Fitting an antibody Fv to a YCII-related domain

This site poses a mixed chemical problem: a binder must meet a loop rich in charged and polar groups, an aromatic ring on the neighbouring strand, and a helical stretch bearing both charges. The target is a YCII-related domain-containing protein from Auriculariales. Every structure and binding outcome here is a computational prediction, not a measurement.

Target sequence: MSLPPVTNYLVVAYDVPDSKRPVHREEHLAGAKAAHDDGRLPVAGAMFDEGATKMIGSTMLFKAESLEAVRKIIESDPYYINGVWDKERITILPFFRGY

Starting Fv: VH: QVQLQESGPGLVKPSETLSLTCTVSGGPVLKSFTRAGWIRQPPGKGLEWIGSINFNGYLMYNPSLKSRVTISVDTSKNQFSLKMNSMTAADTAVYYCARIENKFTEDSEEKPHIVIAYWGQGTLVTVSS VL: QSALTQPPSVSGAPGQRVAISCTGSSANLGDDSYLHWYQQLPRTAPKLLIYGGSKRASGVPDRFSGSQSGTSASLVITGLQPEDEADYFCQSFDSNRDVFVFGTGTKVTVL

Predicted complex (target, then binder):
């Protein structure tokens, strides 16, 4: 059984104002670390406001078979489930990695 | 390592403008997740933050001083500056330039620790007629 | 507007233990603010000592330790040395107002 080809998908997800990010961070990071160690999440990190004082969202680069596969991962994330991310401000796009 | 040195006049007359410059050596004046800032200390008293400019040009000022303070950066000279208008005797203090950093640690998955990582040696500014 | 509260002074003989408290309020610090500590030796600039409540800055001896519970922190010096005679300041960053907040300062005297 051959594996489907994979491509990179960039995800940008903004938090709701005054989000409960700290409450859910441990569970979110555990999933992110597992995906990173498996090669499915080569890049992930927190975005900061312009003053660099507050975390305001997440950026992730996934290796996955489809946009739909990435969407399922995002919708199962503790930050999505628990309303840390603003569900109206999540972008998932195919990404060509030049480097 | 990064070193900071203040320069400017030690005596300022009431109502005049203070102008100080901080020269940074051992690294760039600003890098990612850093700020260039000013802190003052009246003789024998505590510390008061004046303001800072971050690596994106974002300014933060102490609200009580904001109307009188301008902070700027000259990357070509690796310097940053403080101007403070309308000086009074209450403004007599040692003025420190500072490098402020967001410290990230491997075991911290919370807010970054925003700390004054490096201080200049300080320069006394006396406001007197 | 408001400062972090510290005792004005503490003292101890060489070899003894001293502790310095730093107390803020939730109104001034927000939910997850950490407290940081600076040592200011006589006639010198302050120097970062402890950050994140308990982490020692590079080159700081093990006899300095910090702890934090909520908006209250403690700096402990064990094995007090004559060179530890200095002013000690705590500091937080209020992310709701984007301002630095300093403690009132504590003078440590070595007897």
């Amino acid at each position: 059984m051959s594996l489907p080809p994979v491509t990179n998908y960039l995800v940008v997800a903004y938090d709701v104002p005054d989000s409960k990010r700290p409450v859910h961070r441990e569970e979110h990071l555990a999933g992110a670390k597992a995906a990173h160690d498996d090669g499915r999440l080569p890049v992930a990190g927190a975005m900061f406001d312009e003053g660099a004082t507050k975390m305001i969202g997440s950026t992730m680069l996934f290796k996955a078979e489809s946009l739909e596969a990435v969407r399922k991962i995002i919708e199962s994330d503790p930050y999505y489930i628990n309303g840390v991310w603003d569900k109206e401000r999540i972008t998932i796009l195919p990404f060509f990695r030049g480097y | 390592q990064v070193q900071l040195q203040e320069s400017g006049p030690g005596l300022v007359k009431p109502s005049e403008t203070l102008s100080l410059t901080c020269t940074v050596s051992g690294g760039p004046v600003l890098k990612s997740f850093t700020r260039a800032g000013w802190i003052r200390q009246p003789p024998g008293k505590g510390l008061e933050w004046i303001g800072s400019i971050n690596f994106n040009g974002y300014l933060m000022y102490n609200p009580s001083l904001k109307s009188r303070v301008t902070i700027s950066v000259d990357t070509s000279k690796n310097q940053f500056s403080l101007k403070m208008n309308s000086m009074t005797a209450a403004d007599t203090a040692v003025y420190y330039c500072a490098r402020i950093e967001n410290k990230f640690t491997e075991d911290s998955e919370e807010k970054p620790h925003i700390v004054i990582a490096y201080w200049g040696q300080g320069t006394l500014v006396t406001v007197s007629s | 507007q408001s400062a972090l509260t510290q005792p004005p002074s503490v003292s101890g003989a060489p070899g003894q233990r001293v502790a310095i408290s730093c107390t803020g309020s939730s109104a001034n610090l927000g939910d997850d603010s950490y407290l940081h500590w600076y040592q200011q030796l006589p006639r010198t600039a302050p120097k970062l000592l402890i950050y994140g409540g308990s982490k020692r800055a590079s080159g700081v001896p093990d006899r300095f330790s910090g702890s934090q519970s909520g908006t209250s922190a403690s700096l402990v010096i064990t094995g007090l040395q004559p060179e530890d005679e200095a002013d000690y300041f705590c500091q937080s960053f209020d992310s709701n107002r984007d301002v630095f907040v300093f403690g009132t300062g504590t003078k440590v005297t070595v007897l």

Residues marked HC or LC belong to the binder's heavy or light chain, and unmarked residues belong to the target. Numbering is sequential along each chain, not by an antibody scheme. The baseline is the best design so far, and each variant is built from it.

1. Q: HC N54 (CDR-H2) hydrogen-bonds to the backbone of E50, and HC N102 (CDR-H3) to that of A52. What do HC N54S and HC N102G together do to predicted affinity? A: They reduce it, and the baseline stays. The variant cannot be placed reliably on the target. Losing the amides probably loosens the hold on the loop, though neither mutation is isolated.

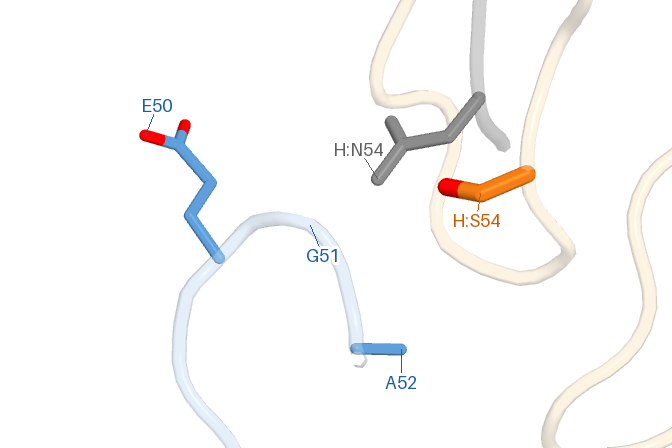
HC N54S beside target E50, G51 and A52, with the old side chain gray, the new one orange and target residues blue, as in every close-up. These views use one predicted model apiece and draw its polar contacts as dashes; the discussion ignores those that don't recur across predictions.

2. Q: In CDR-H2, HC N56 grazes E50, while HC Y58 lies against E50 and G51. What do HC N56D and HC Y58Q do to modelled affinity? A: They lower it, so both are dropped. No dependable pose emerges. A new carboxylate may repel E50, and glutamine offers a less hydrophobic surface than the ring.

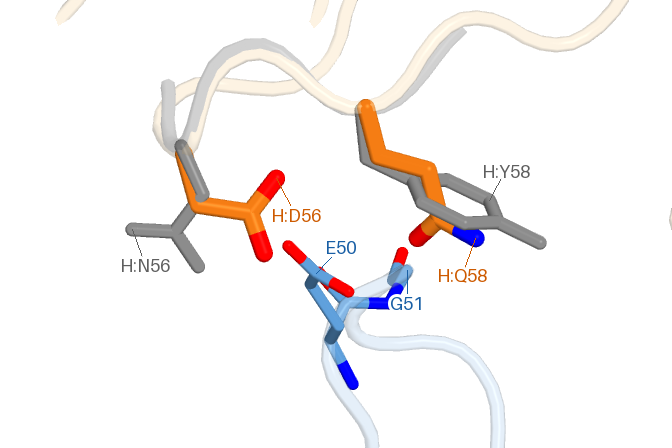
HC N56D and HC Y58Q near target E50 and G51, with the variant overlaid on the baseline pose.

3. Q: HC F33 (CDR-H1) rests against F48 and A52. Does HC F33Y improve predicted affinity? A: No, it drops, and the baseline stands. The binding mode becomes uncertain. The added hydroxyl may be awkward in these particular surroundings, but no contacts are available to confirm that.

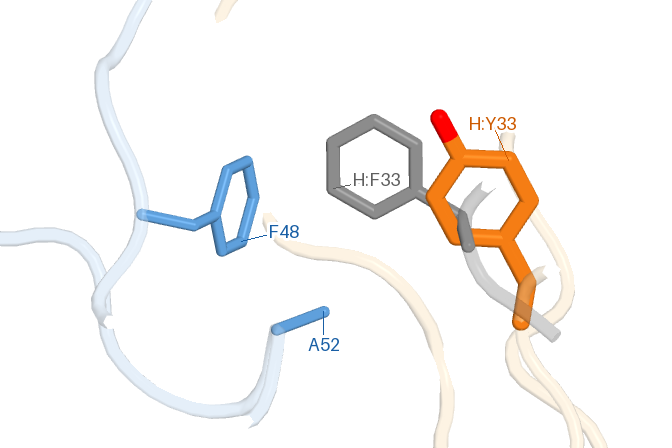
HC F33Y beside target F48 and A52.

4. Q: LC N96 (CDR-L3) just brushes K54. Is LC N96Y predicted to improve on the baseline? A: No, it is a step backward and is not kept. The model finds no convincing placement, so contacts cannot explain why this marginal position matters.

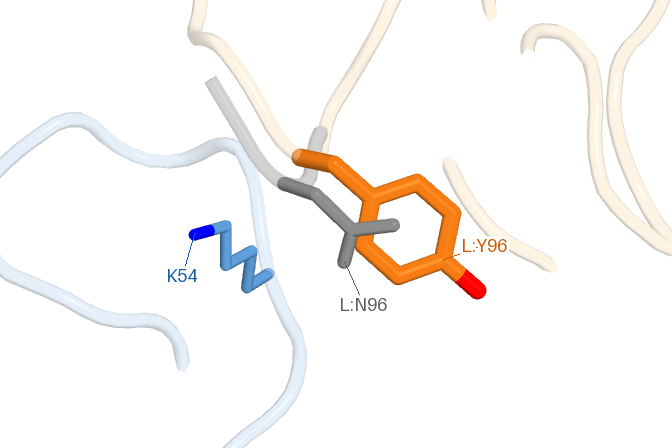
LC N96Y near target K54.

5. Q: HC N56 skims E50, and LC F93 (CDR-L3) leans on T53. How do HC N56I and LC F93Y affect modelled recognition? A: Recognition suffers, and the baseline remains. The pose is unresolved. A greasy side chain near a carboxylate, or a hydroxyl crowding T53, could be responsible.

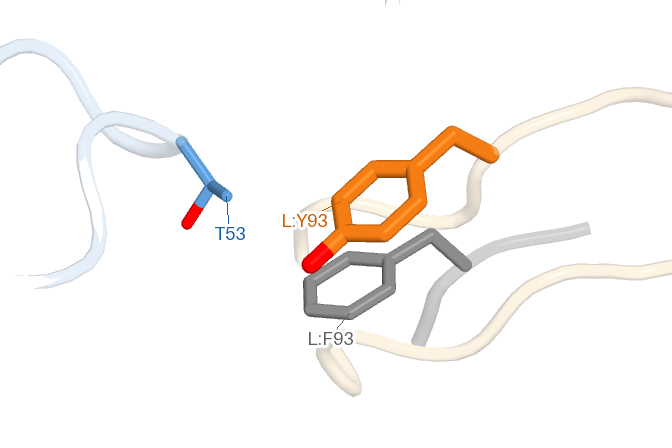
LC F93Y beside target T53.

6. Q: HC F33 meets F48 and A52, HC P112 (CDR-H3) meets F48, and LC N96 grazes K54. What do HC F33Y, HC P112F and LC N96Y do to predicted affinity? A: They raise it, and this becomes the baseline. HC Y33 keeps its partners, HC F112 spans F48, T53 and M55, and LC Y96 lies against D18. In CDR-L1, LC D31 now reaches V23 and LC D32 reaches P22. The broader nonpolar contact of HC F112 is a plausible cause, although it is not tested alone. Each tyrosine mutation loses by itself, so context evidently matters.

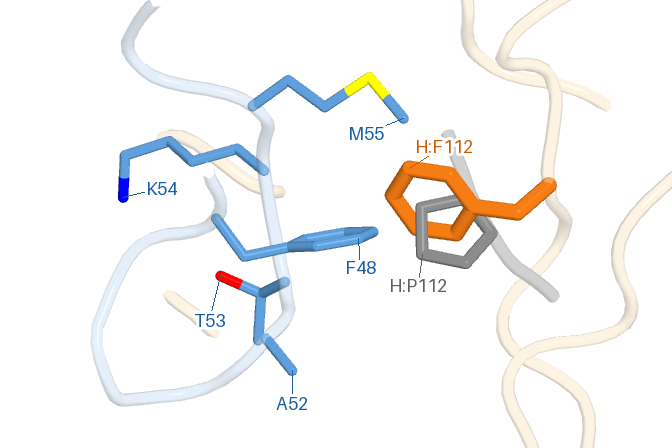
HC P112F among target F48, A52, T53, K54 and M55.

7. Q: HC N54 now bonds to the backbone of E50 and G51, HC Y58 covers those same residues, and LC S95 (CDR-L3) skims T53 and K54. What do HC N54S, HC Y58L and LC S95H do to computed affinity? A: They lower it sharply and are discarded. No trustworthy pose remains. Lost backbone bonds are one candidate cause, and crowding by histidine is another.

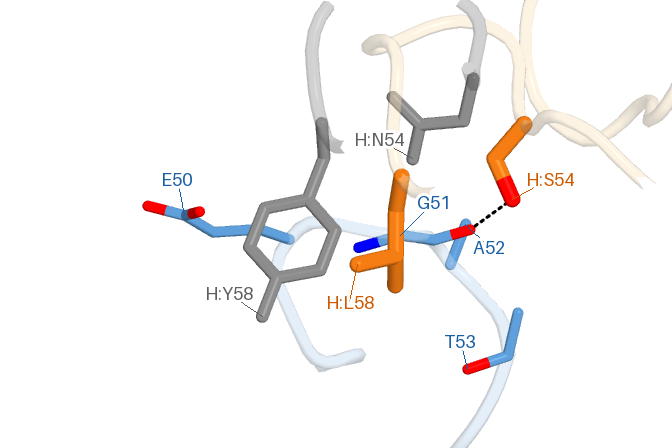
HC N54S and HC Y58L along target E50, G51, A52 and T53.

8. Q: HC N102 hydrogen-bonds to the backbone of A52. Does HC N102I improve predicted affinity? A: No, it falls steeply, and the asparagine stays. The variant has no credible placement. Isoleucine is similar in size but branched and unable to make that bond, so it probably leaves a backbone group without a partner.

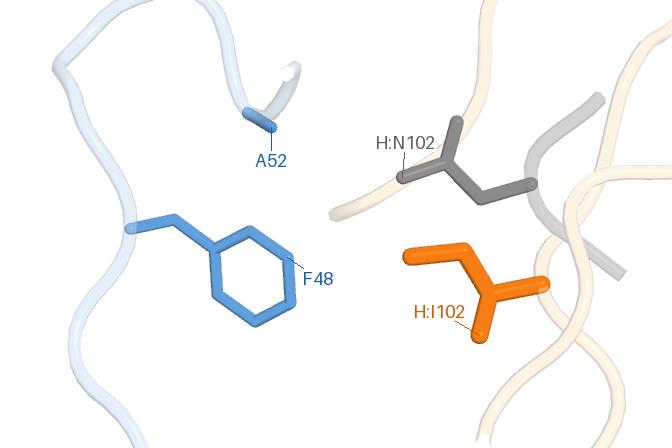
HC N102I near target F48 and A52.

9. Q: HC N54 holds the backbone of E50 and G51, HC F112 covers F48, T53 and M55, and LC F93 meets T53. Are HC N54I, HC F112W and LC F93I together predicted to beat the baseline? A: No, they are a long step backward and are dropped. The pose cannot be established. Removing an amide and reshaping the aromatic contacts could each spoil the fit.

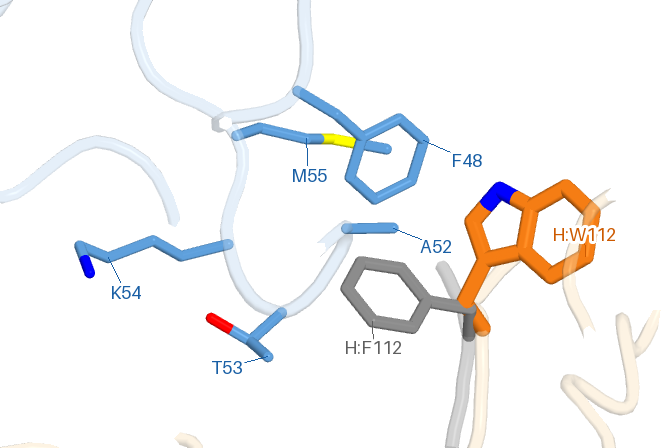
HC F112W with target F48, A52, T53, K54 and M55, the variant superimposed on the baseline pose.

10. Q: HC R35 (CDR-H1) bonds to the backbone of G51 and A52, and LC Y96 rests on D18. How do HC R35S and LC Y96E affect modelled recognition? A: It looks essentially the same, so the baseline is kept. HC S35 makes no lasting contact. LC E96 forms a salt bridge with K54 but sits near the like-charged D18, and HC E110 (CDR-H3) gains a salt bridge with R25. The new ion pairs may offset the lost bonds.

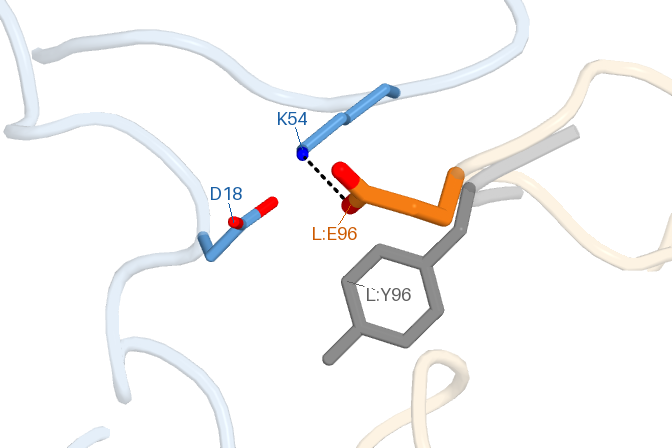
LC Y96E near target D18 and K54.

11. Q: HC Y33 contacts F48 and A52, while LC D32 touches P22 and forms a salt bridge with R25. What do HC Y33F and LC D32G do to predicted affinity? A: They leave it about where it is and are not adopted. HC F33 keeps the same partners, LC G32 loses its hold, and HC E110 gains a hydrogen bond to Y79. Neither the hydroxyl nor that salt bridge appears essential here.

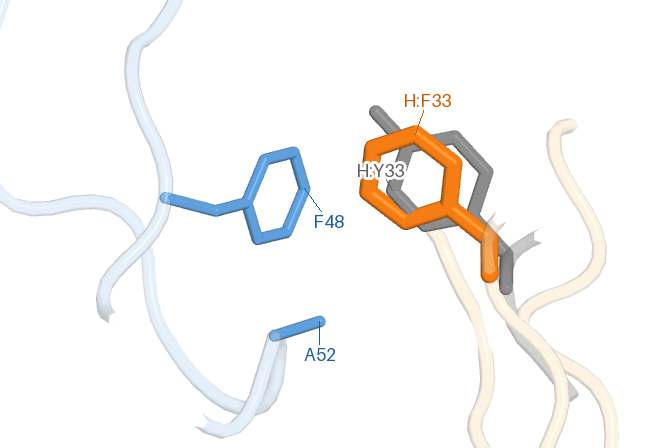
HC Y33F beside target F48 and A52.

12. Q: HC R35 bonds to the loop backbone at G51 and A52, and LC D32 engages P22 and R25. What do HC R35S and LC D32W do to computed affinity? A: They lower it greatly, and the baseline holds. No reliable pose is found. Variants 10 and 11 tolerate losing each original side chain, which points to the bulk of tryptophan or to losing both at once.

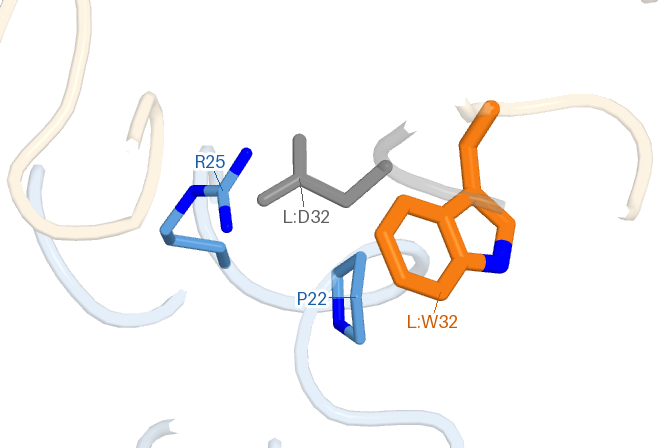
LC D32W near target P22 and R25, with the variant placed on the baseline pose.

13. Q: HC F55 (CDR-H2) rests on A52, HC Y58 on E50 and G51, and HC F112 on F48, T53 and M55. Do HC F55I, HC Y58Q and HC F112L improve predicted affinity? A: No, it drops heavily, and none is kept. The model cannot settle on a pose. Replacing all these rings probably removes too much packing surface, but their shares cannot be separated.

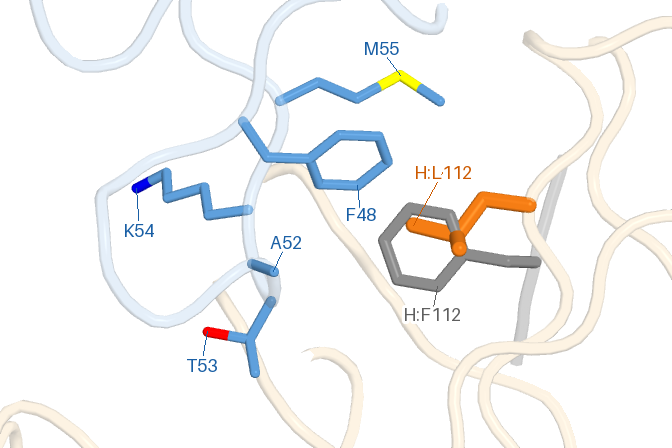
HC F112L among target F48, A52, T53, K54 and M55.

14. Q: In CDR-H3, HC E109 grazes R25 and L29, and HC K111 grazes R25. Are HC E109L and HC K111Q predicted to improve on the baseline? A: Yes, and both carry forward. HC L109 settles against L29, while HC Q111 has no persistent contact. Leucine suits a hydrophobic neighbour, and removing a positive charge near R25 may also help.

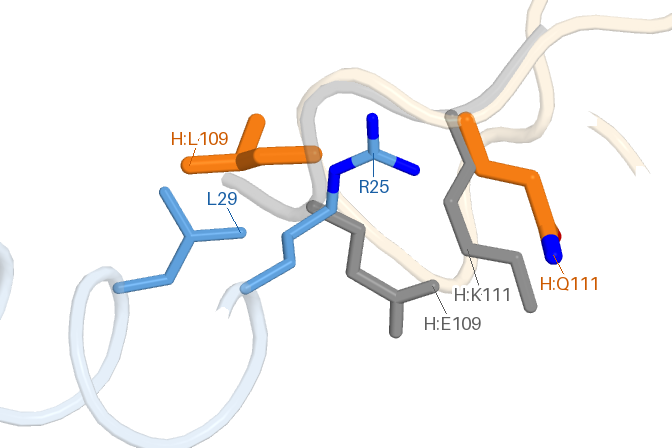
HC E109L and HC K111Q near target R25 and L29.

15. Q: HC S108 (CDR-H3) has no steady partner on the target. How does HC S108I affect modelled recognition? A: Recognition improves, giving a new baseline. HC I108 only brushes R25 and E26, while HC E110 loses a salt bridge with R21 and contact with A46. These contacts do not explain the gain; an effect on the shape of CDR-H3 is possible.

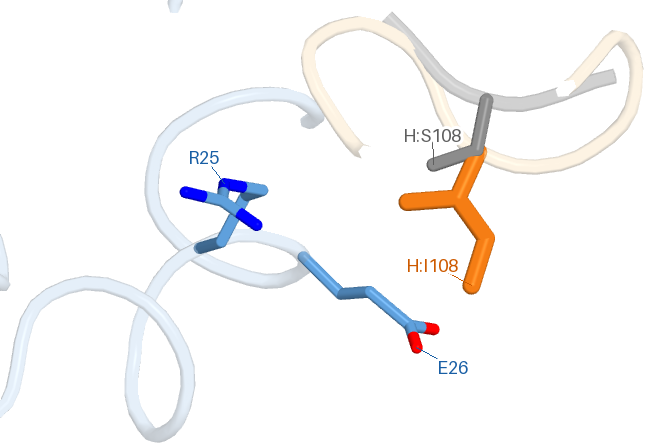
HC S108I near target R25 and E26.

16. Q: LC D31 now rests on P22, and LC Y96 on D18. What do LC D31Q and LC Y96H do to predicted affinity? A: They raise it, and both join the baseline. LC Q31 keeps P22, reaches K54 and M55, and hydrogen-bonds to the backbone of M55. LC H96 stays against D18 and adds a hydrogen bond to it. A longer neutral amide and a ring able to donate to a carboxylate both seem well matched, so either may contribute.

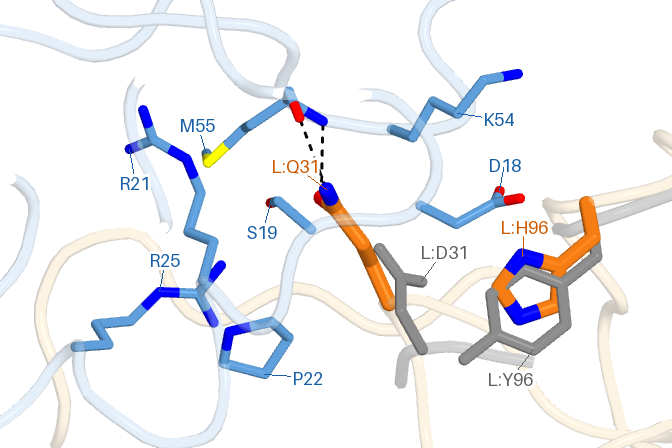
LC D31Q and LC Y96H with target D18, S19, R21, P22, R25, K54 and M55.

17. Q: HC Y58 lies against E50 and G51. What does HC Y58V do to computed affinity? A: Nothing meaningful, so tyrosine stays. Valine meets the same residues. HC N56 gains a bond to the backbone of E50, HC E110 touches A46, and LC D98 (CDR-L3) leans on T53. A ring seems unnecessary here, which cautions against blaming this position alone for variants 2, 7 and 13.

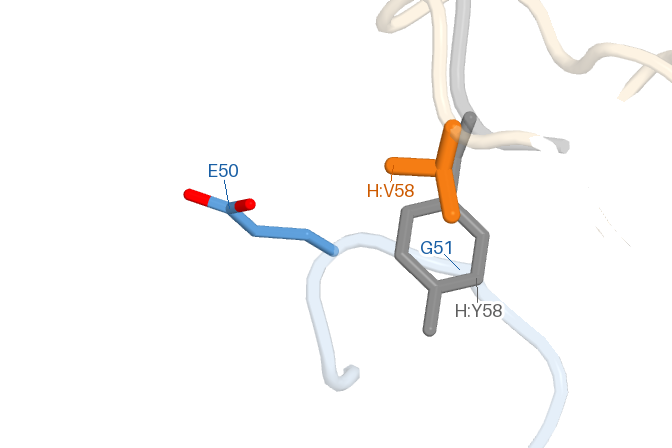
HC Y58V beside target E50 and G51.

18. Q: HC N54 hydrogen-bonds to the backbone of E50 and G51. Does HC N54S by itself improve predicted affinity? A: No, it drops, and the baseline is unchanged. HC S54 makes no stable contact, and a new bond from HC N56 to the backbone of E50 does not compensate. Serine is probably too short. Lost backbone bonding also fits variants 1, 7 and 9.

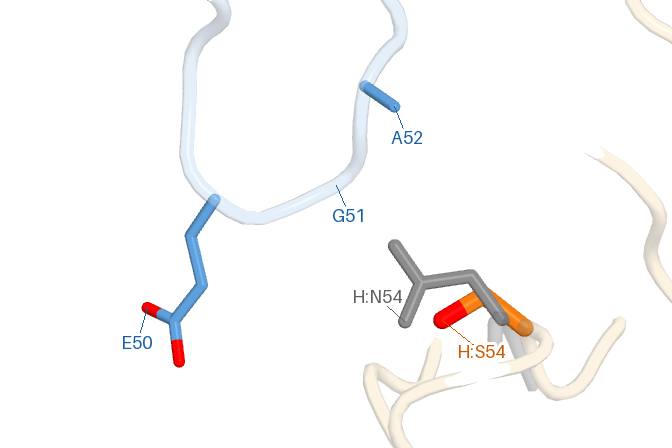
HC N54S beside target E50, G51 and A52.

The best design is variant 16, which has a confidently modelled interface and is predicted to bind far better than the start. Relative to the starting Fv, it carries HC F33Y, HC S108I, HC E109L, HC K111Q, HC P112F, LC D31Q and LC N96H.

Final sequence: VH: QVQLQESGPGLVKPSETLSLTCTVSGGPVLKSYTRAGWIRQPPGKGLEWIGSINFNGYLMYNPSLKSRVTISVDTSKNQFSLKMNSMTAADTAVYYCARIENKFTEDILEQFHIVIAYWGQGTLVTVSS VL: QSALTQPPSVSGAPGQRVAISCTGSSANLGQDSYLHWYQQLPRTAPKLLIYGGSKRASGVPDRFSGSQSGTSASLVITGLQPEDEADYFCQSFDSHRDVFVFGTGTKVTVL

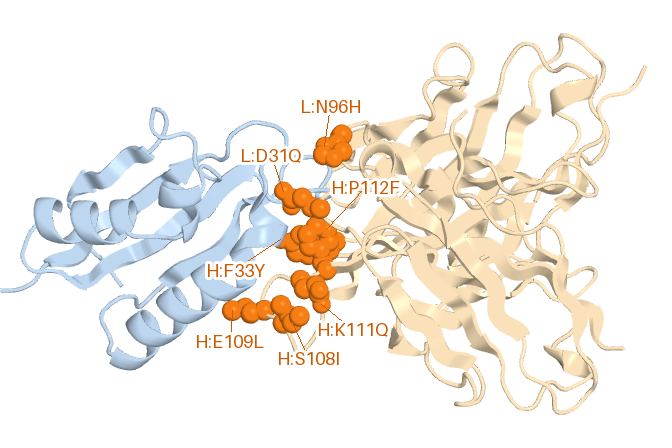
The whole final complex, with the target pale blue, the binder pale orange and side chains that differ from the start as orange spheres.

The predictions favor a binder that grips the backbone from E50 to A52 with polar side chains. Asparagines at HC 54 and HC 102 have the clearest support, since replacing either alone is costly. HC R35 adds backbone bonds, though its loss is tolerated in one combination. Around this grip, the models favor nonpolar cover: HC Y33 and HC F104 on F48, HC F55 on A52, HC F112 across F48, T53 and M55, and HC M60, HC I114 and LC F93 on T53. HC 58 accepts tyrosine or valine.

At the edges, the predictions favor leucine at HC 109 against L29, isoleucine at HC 108, and neutral glutamine at HC 111. They also favor hydrogen-bond donors at LC 31 and LC 96, facing the M55 backbone and D18, while LC S95 and LC D98 hold the loop around K54. They argue against shortening HC N54 or making HC N102 hydrophobic and, less firmly because the mutations come in groups, against tryptophan at LC 32 or replacing several interface rings at once.